Engineer: A methionine, flexible and hydrophobic, sits in a strand at the site on our target, a streptococcal Cna B-type domain-containing protein. The binder is a 93-residue minibinder.

Target: TKTWVNGKATDYKEVKLGLYVHKEGQTVADAKPVTGNYTPEVTESNGVYTYKWKNQLPERDVDGSKLVYSVRELEDQTGLPLKEGEKVKVGENNYLVSYNADKTQVTNTYEVPKTNVTAKKVWVGGQEHVRPTVYFKLYRTPEGGAIEEVVGVSQKEVPKTDGTIEWTDLPATDEHGVKYTYSVMEVDEEGNLIVDPIDGYTPAQTADLTVTNTYST

Starting binder: GRRSREIANEVLRLFMELRPENQKKVLEKILDLLEEYLPADVIARLRREFEGKHSPNMILLEIIQAVAALPPDKRRYVYRRLISIIREFLASQ

This is the structural model for those sequences.
Amino acid sequence: TKTWVNGKATDYKEVKLGLYVHKEGQTVADAKPVTGNYTPEVTESNGVYTYKWKNQLPERDVDGSKLVYSVRELEDQTGLPLKEGEKVKVGENNYLVSYNADKTQVTNTYEVPKTNVTAKKVWVGGQEHVRPTVYFKLYRTPEGGAIEEVVGVSQKEVPKTDGTIEWTDLPATDEHGVKYTYSVMEVDEEGNLIVDPIDGYTPAQTADLTVTNTYST
Amino acid sequence: GRRSREIANEVLRLFMELRPENQKKVLEKILDLLEEYLPADVIARLRREFEGKHSPNMILLEIIQAVAALPPDKRRYVYRRLISIIREFLASQ
Repeated sequence: TKTWVNGKATDYKEVKLGLYVHKEGQTVADAKPVTGNYTPEVTESNGVYTYKWKNQLPERDVDGSKLVYSVRELEDQTGLPLKEGEKVKVGENNYLVSYNADKTQVTNTYEVPKTNVTAKKVWVGGQEHVRPTVYFKLYRTPEGGAIEEVVGVSQKEVPKTDGTIEWTDLPATDEHGVKYTYSVMEVDEEGNLIVDPIDGYTPAQTADLTVTNTYST
Repeated sequence: GRRSREIANEVLRLFMELRPENQKKVLEKILDLLEEYLPADVIARLRREFEGKHSPNMILLEIIQAVAALPPDKRRYVYRRLISIIREFLASQ
């Protein structure tokens, strides 16, 4: 069988499976491609594709040994078998290929892509030593959804000179391929949004990833 | 400060609970209200950003910051008006 896990349901499709064979008593790792034209009947239910080879497959080799069959997912362009943990690309999305022990079941699991986010701090006017200690808190917005805090990601102290703050290894999408847009908000040590002047500096969100504090007389 | 910041954070927290389609409607009503309280050039800038590709949450944060420039009594009053508008939409969604 073929199962798709997470990602976009529109990516789910029948894939090319190569039929492999080995002798009973040998391991599935020793299997060789089956020669000949065997076209399976394919049925689908809820993202699970079942492949049945109704053409007669030999049950025994010429020496009488029992034959055991297995499958490998084939890369669309090359026809080459995909190994455990190799990637298949559907549109812009990557899926990791995995097999059960006897390689009779193939699973493609959505790989959430990773991204780094760089936020920028700008200070206009005033001197460095009078600048308040402030933090950036990271937020994300799924496409078509509501902004949310990024779980497990701590706010970071902002430099008191113009500079950047980076978060690495962030998910670029949710488990279903919905893209995130990242943003920062300037907060105090307790995580409360700084919306009013602090130590003479007025904060302004000049971009999703840029906060500018301007000193006023 | 702290009390004004607490009220402003409540505005944002409630706004973030709105469905995206209601966020846009709420921003329109908020901008209409703010014409009475904010300079015309600030309102014009906010409306341009609202019609552009800026996220609703970024627009709201800019609004909160613009209101923070008002005298304390007006600032608190306006934030409470914003909360009232947002709560109306929350109750109906």

Analyst: All structures and outcomes here are computed, so experiments might show different effects on binding. The starting design, our first running best, has no reliably placed binding pose.

Engineer: What's the likely effect of p.Gly1Ser, in the binder's opening loop?

Analyst: Likely no real change. Ser1 hydrogen-bonds to the target's Asp196, but through its backbone, which glycine also has. The mutation isn't kept.

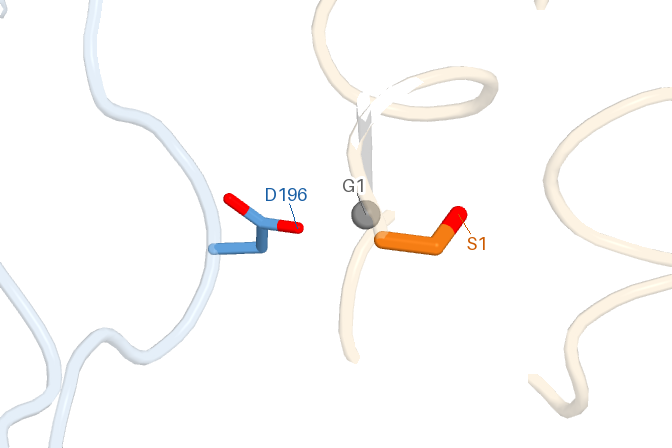
Binder mutation p.Gly1Ser near target Asp196, with the old side chain gray, the new one orange and target residues blue. The close-ups each come from a single predicted structure, whose polar contacts are dashed; the description keeps to bonds found in a majority of the models.

Engineer: I'm deciding whether to order p.Arg5Pro. Does it bind better or worse than the running best?

Analyst: Worse; predicted binding drops. Neither version docks convincingly, so contacts can't explain it. The mutation removes a positive charge from helix 1, and proline may also disturb the helix.

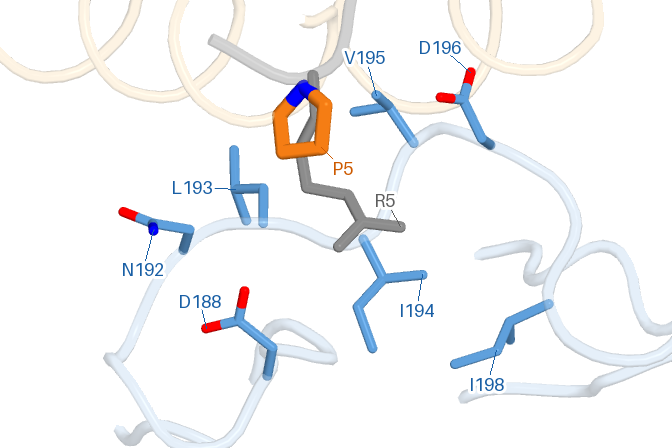
Binder mutation p.Arg5Pro, with target residues including Asp188, Val195 and Asp196.

Engineer: Evaluate p.Gln65Asn, in helix 4: better binder, worse binder, or equivalent?

Analyst: A worse binder, by prediction. The pose stays uncertain. Asparagine keeps the amide on a shorter side chain, so reach may matter here.

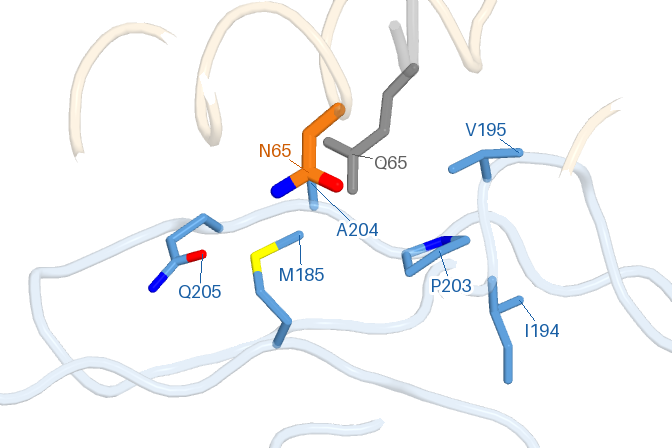
Binder mutation p.Gln65Asn, with target residues including Pro203, Ala204 and Gln205.

Engineer: What's your verdict on p.Gln65Glu: a help, a hindrance, or neither?

Analyst: A predicted hindrance, again without a dependable pose. Glutamate matches glutamine's length but carries a charge and can't donate a side-chain hydrogen bond, so length alone seems insufficient.

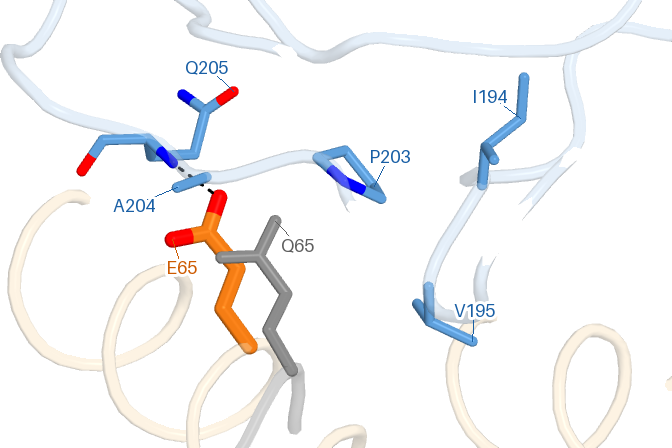
Binder mutation p.Gln65Glu beside target Ile194, Val195 and Pro203 through Gln205.

Engineer: Tell me if p.Ala8Ile compromises binding.

Analyst: Yes, modelled binding is compromised. A bulky, branched side chain may fit this part of helix 1 poorly, though without a settled pose that's a guess.

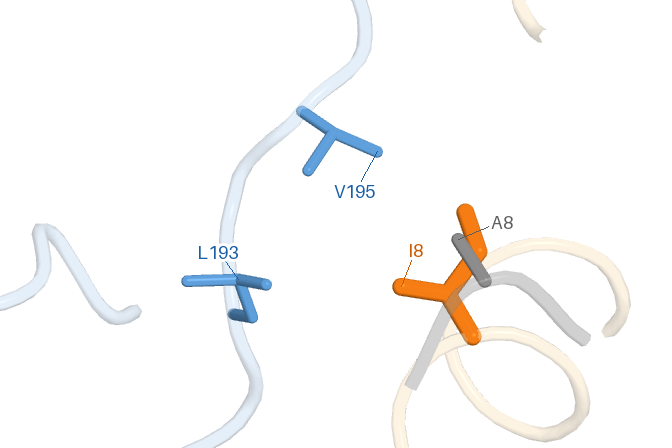
Binder mutation p.Ala8Ile near target Leu193 and Val195.

Engineer: What's the likely effect of p.Arg5Phe?

Analyst: Likely a loss in binding, with the placement still unresolved. Phenylalanine tolerates a helix far better than proline, yet both lose ground, suggesting that arginine's charge or reach is useful. The start remains the running best.

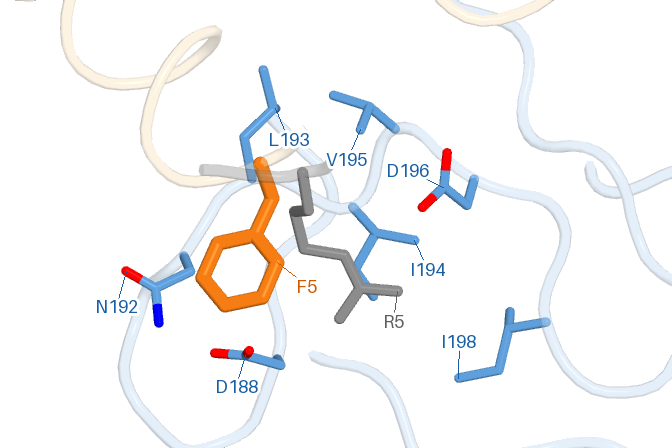
Binder mutation p.Arg5Phe, with target residues including Asp188, Leu193 and Asp196.

Engineer: If I order p.Glu62Gln, should it bind better or worse than the running best?

Analyst: Better; computed binding improves, and the binder now has a credible pose. Gln62, in helix 4, only grazes the target's Gln205, which hardly explains the gain. Removing a negative charge may ease the approach to a surface bearing several aspartates. This mutant becomes the running best.

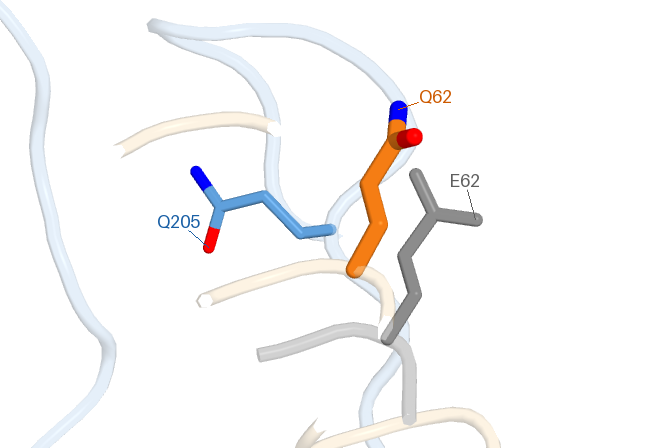
Binder mutation p.Glu62Gln next to target Gln205.

Engineer: Evaluate p.Gln65His: better, worse, or equivalent?

Analyst: Equivalent, as predicted. Gln65 rests against the target's Ala204 and Gln205 and hydrogen-bonds to the Gln205 backbone. His65 gives up that bond and lies against target Pro203 and Ala204. Meanwhile, binder Leu12 replaces Arg5 against target Leu193. The trades may cancel, and Gln65 stays.

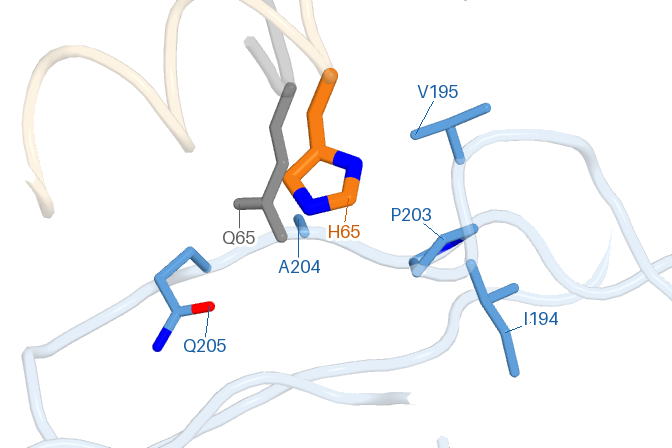
Binder mutation p.Gln65His, with target residues including Pro203, Ala204 and Gln205.

Engineer: Is p.Leu61Ile a help, a hindrance, or neither?

Analyst: A help, in the prediction. In helix 4, Leu61 touches only the target's Met185, whereas Ile61 also meets Leu193 and Gln205. Branching nearer the backbone seems to fit this largely hydrophobic patch better.

Elsewhere, binder Leu12 gains contact with target Leu193, Ser55 hydrogen-bonds to target Asp208, and Gln62 bonds to the target's Gln205 backbone. Binder Arg5 loses both Leu193 and a salt bridge to target Asp188, and Gln65 loses its packing against Gln205. The mutation is carried forward.

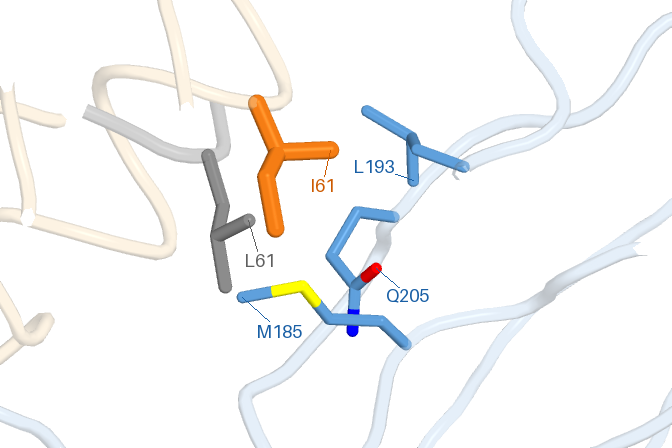
Binder mutation p.Leu61Ile among target Met185, Leu193 and Gln205.

Engineer: Tell me if p.Met16Val compromises binding.

Analyst: Yes, predicted binding suffers badly. From helix 1, Met16 spans the target's Tyr139 and Ile147, while the shorter valine reaches only Ile147. The binder also loses its Leu12 contact with target Leu193 and its Ser55 bond to target Asp208. Hydrophobicity without reach apparently isn't enough.

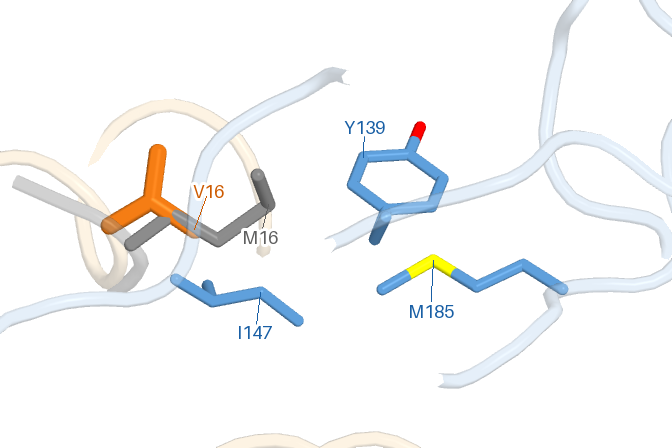
Binder mutation p.Met16Val near target Tyr139, Ile147 and Met185.

Engineer: What's the likely effect of p.Ile61Glu?

Analyst: Likely a large loss in binding. Ile61 nestles against the target's Met185, Leu193 and Gln205, but with glutamate no trustworthy pose remains. Burying a charge against methionine and leucine is probably too costly.

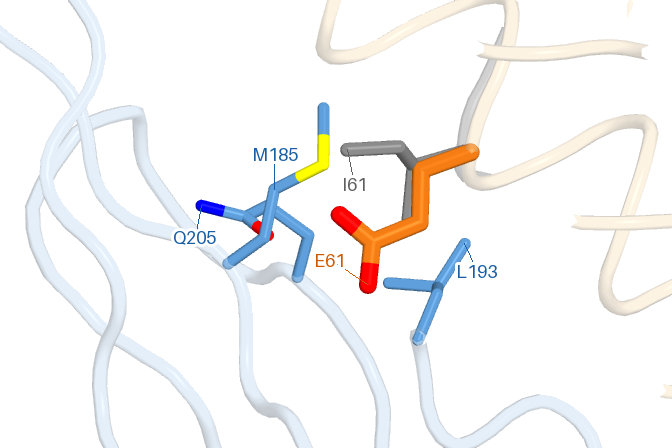
Binder mutation p.Ile61Glu, with target Met185, Leu193 and Gln205.

Engineer: I'm considering p.Asn9Gln. Better or worse than the running best?

Analyst: Worse; expected binding drops. Asn9, in helix 1, sits against the target's Asn192 and Leu193 and hydrogen-bonds to the Leu193 backbone. Gln9 keeps the bond but loses the packing, perhaps because it's too long to tuck in. The binder gains a Gly1 backbone bond to target Asp196 and an Arg5 salt bridge to target Asp188, but these don't compensate.

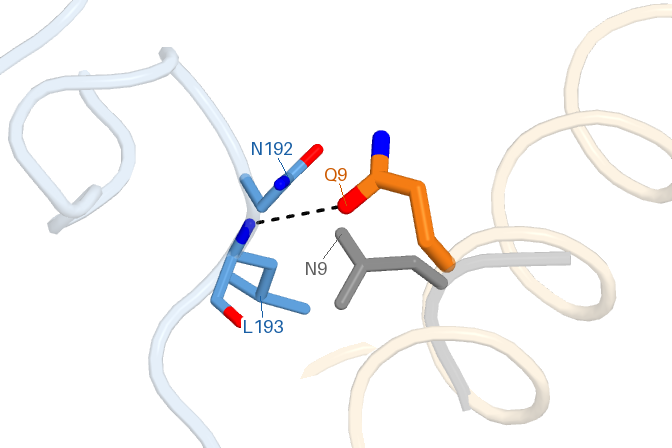
Binder mutation p.Asn9Gln beside target Asn192 and Leu193.

Engineer: Evaluate p.Met58Ala: better, worse, or equivalent?

Analyst: A much worse binder, by prediction. Met58, in helix 4, lies against the target's Ala207 and Asp208, while alanine just brushes Asp208. Binder Ile61 also loses target Leu193, and Gln62 loses its bond to the target's Gln205 backbone. The long side chain may help seat the whole helix.

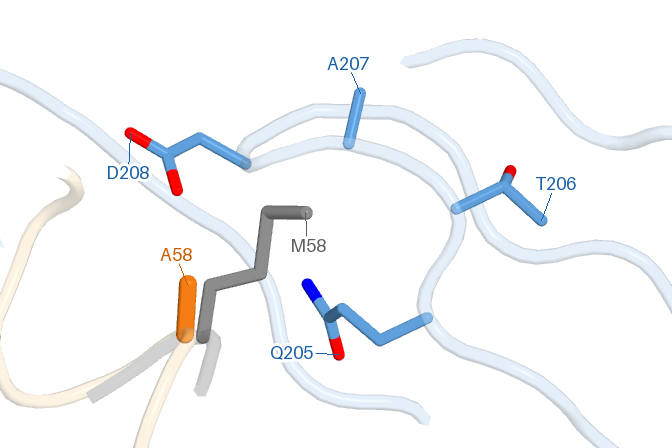
Binder mutation p.Met58Ala alongside target Gln205 through Asp208.

Engineer: Your verdict on p.Gln65Lys: help, hindrance, or neither?

Analyst: A major predicted hindrance. Gln65 contacts the target's Ala204 and bonds to its Gln205 backbone, whereas the lysine mutant has no convincing pose. Taken with the glutamate result, this suggests that neither charge suits this spot.

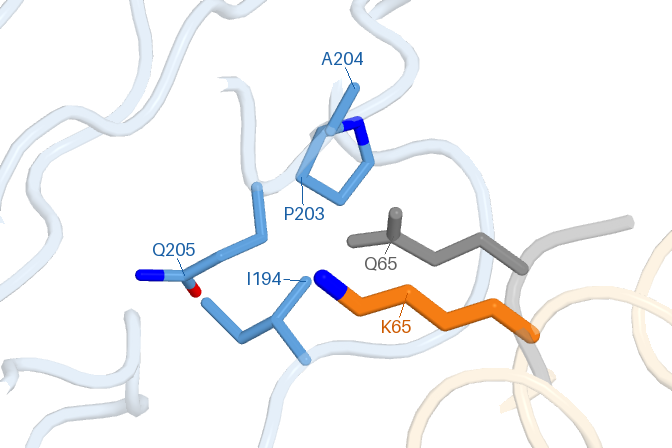
Binder mutation p.Gln65Lys near target Ile194, Pro203, Ala204 and Gln205.

Engineer: Tell me if p.Ser55Glu compromises binding.

Analyst: It doesn't; it strengthens predicted binding. In the loop before helix 4, Ser55 hydrogen-bonds to the target's Asp208. Glu55 instead bonds to target Thr141 and leans against Thr141 and Ile147. Its length plausibly lets it pack while its carboxylate finds a hydroxyl partner.

Binder Pro20 also gains target Ala146, and Met58 trades target Ala207 for Ser183 and Met185. This mutant is the new running best.

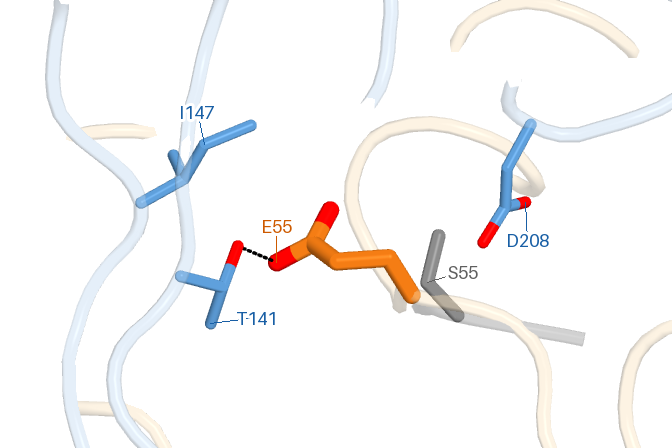
Binder mutation p.Ser55Glu, with target Thr141, Ile147 and Asp208.

Engineer: What's the likely effect of p.Gln65Tyr?

Analyst: Likely a loss in binding. Like Gln65, tyrosine touches the target's Ala204. It adds packing against Met185, Pro203 and Gln205, and bonds to the target's Glu186 backbone in place of Gln205's.

But the pose shifts. Binder Glu55 loses its Thr141 bond and Ile147 contact, and Leu12 moves from target Met185 to Tyr139. Binder Gly1 and Arg5 pick up target Asp196 and Ile194, respectively. The large ring seems to gain local contact at the expense of overall fit, so Gln65 stays.

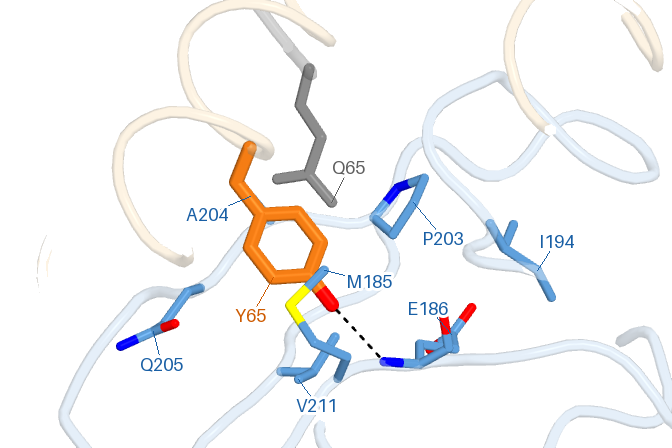
Binder mutation p.Gln65Tyr, with target residues including Met185, Glu186, Ala204 and Gln205.

Engineer: Would an order of p.Asn57Ser bind better or worse than the running best?

Analyst: Neither; it's predicted to be about the same. At the start of helix 4, both side chains touch the target's Ile147, which may explain the tolerance. Binder Gln62 loses its packing against target Gln205 without evident cost. Asn57 is retained.

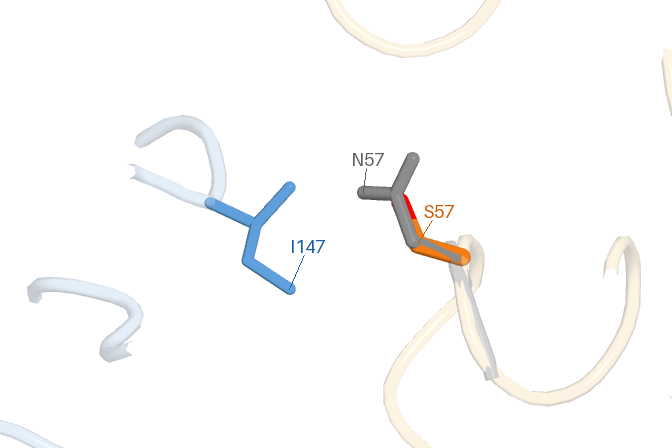
Binder mutation p.Asn57Ser next to target Ile147.

Engineer: Evaluate p.Asn9Ser: better, worse, or equivalent?

Analyst: A far worse binder, as modelled. Serine preserves the bond to the target's Leu193 backbone but packs against Asn192 rather than Leu193, and the binder shifts. Its Glu55 loses the Thr141 bond and Ile147 contact, and Met58 leaves target Ser183. New links from binder Gly1, Arg5 and Leu12 to target Asp196, Asp188 and Tyr139, respectively, don't make up for it.

Both replacements for Asn9 keep the hydrogen bond and lose the Leu193 packing, so asparagine's size seems to matter.

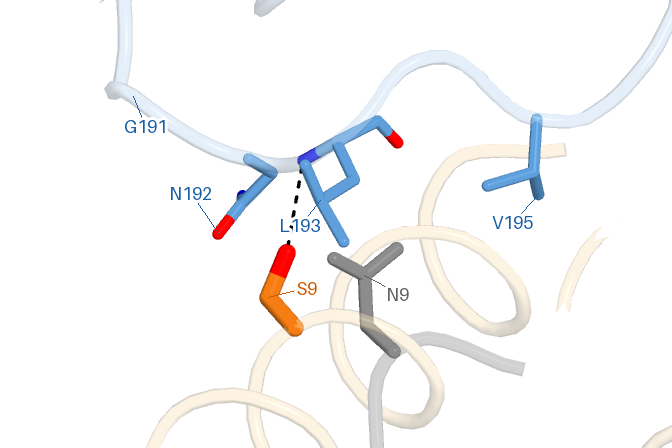
Binder mutation p.Asn9Ser near target Gly191, Asn192, Leu193 and Val195.

Engineer: Which design comes out best overall?

Analyst: The one combining p.Glu62Gln, p.Leu61Ile and p.Ser55Glu. It's predicted to bind far better than the start, with a confidently modelled interface.

Final binder: GRRSREIANEVLRLFMELRPENQKKVLEKILDLLEEYLPADVIARLRREFEGKHEPNMILIQIIQAVAALPPDKRRYVYRRLISIIREFLASQ

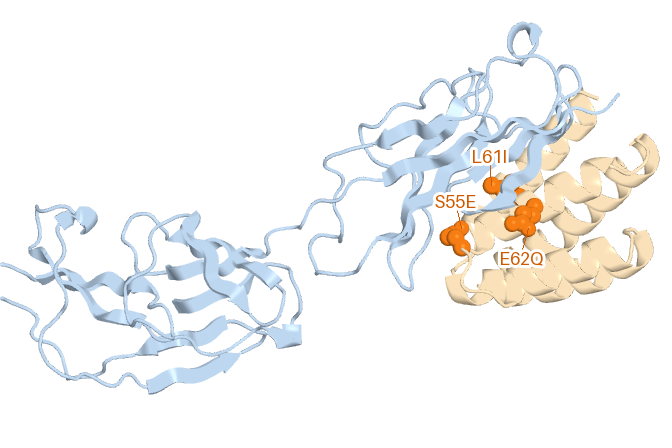
The final complex, with the target pale blue, the binder pale orange and side chains that differ from the start as orange spheres.

Engineer: So what does this target want from a binder?

Analyst: The predictions favor hydrophobic cover for the target's Met185 and Leu193, supplied by binder Leu12, Met58 and Ile61, with Ile64 bridging to target Val195. Isoleucine beats leucine at binder position 61, and long methionines suit positions 58 and 16, the latter reaching target Tyr139 and Ile147.

Around that core, they favor neutral amides that bond to the target's backbone: binder Asn9 to Leu193, and Gln62 and Gln65 to Gln205. Histidine is tolerated at 65, as is serine at 57. Charges fit where they have partners, with binder Glu55 at target Thr141 and binder Arg5 at target Asp196.

They disfavor glutamate at binder positions 61, 62 and 65, and lysine, asparagine or tyrosine at 65. They also argue against shortening either methionine, resizing Asn9, swapping Arg5 for proline or phenylalanine, or putting isoleucine at Ala8, which faces target Val195.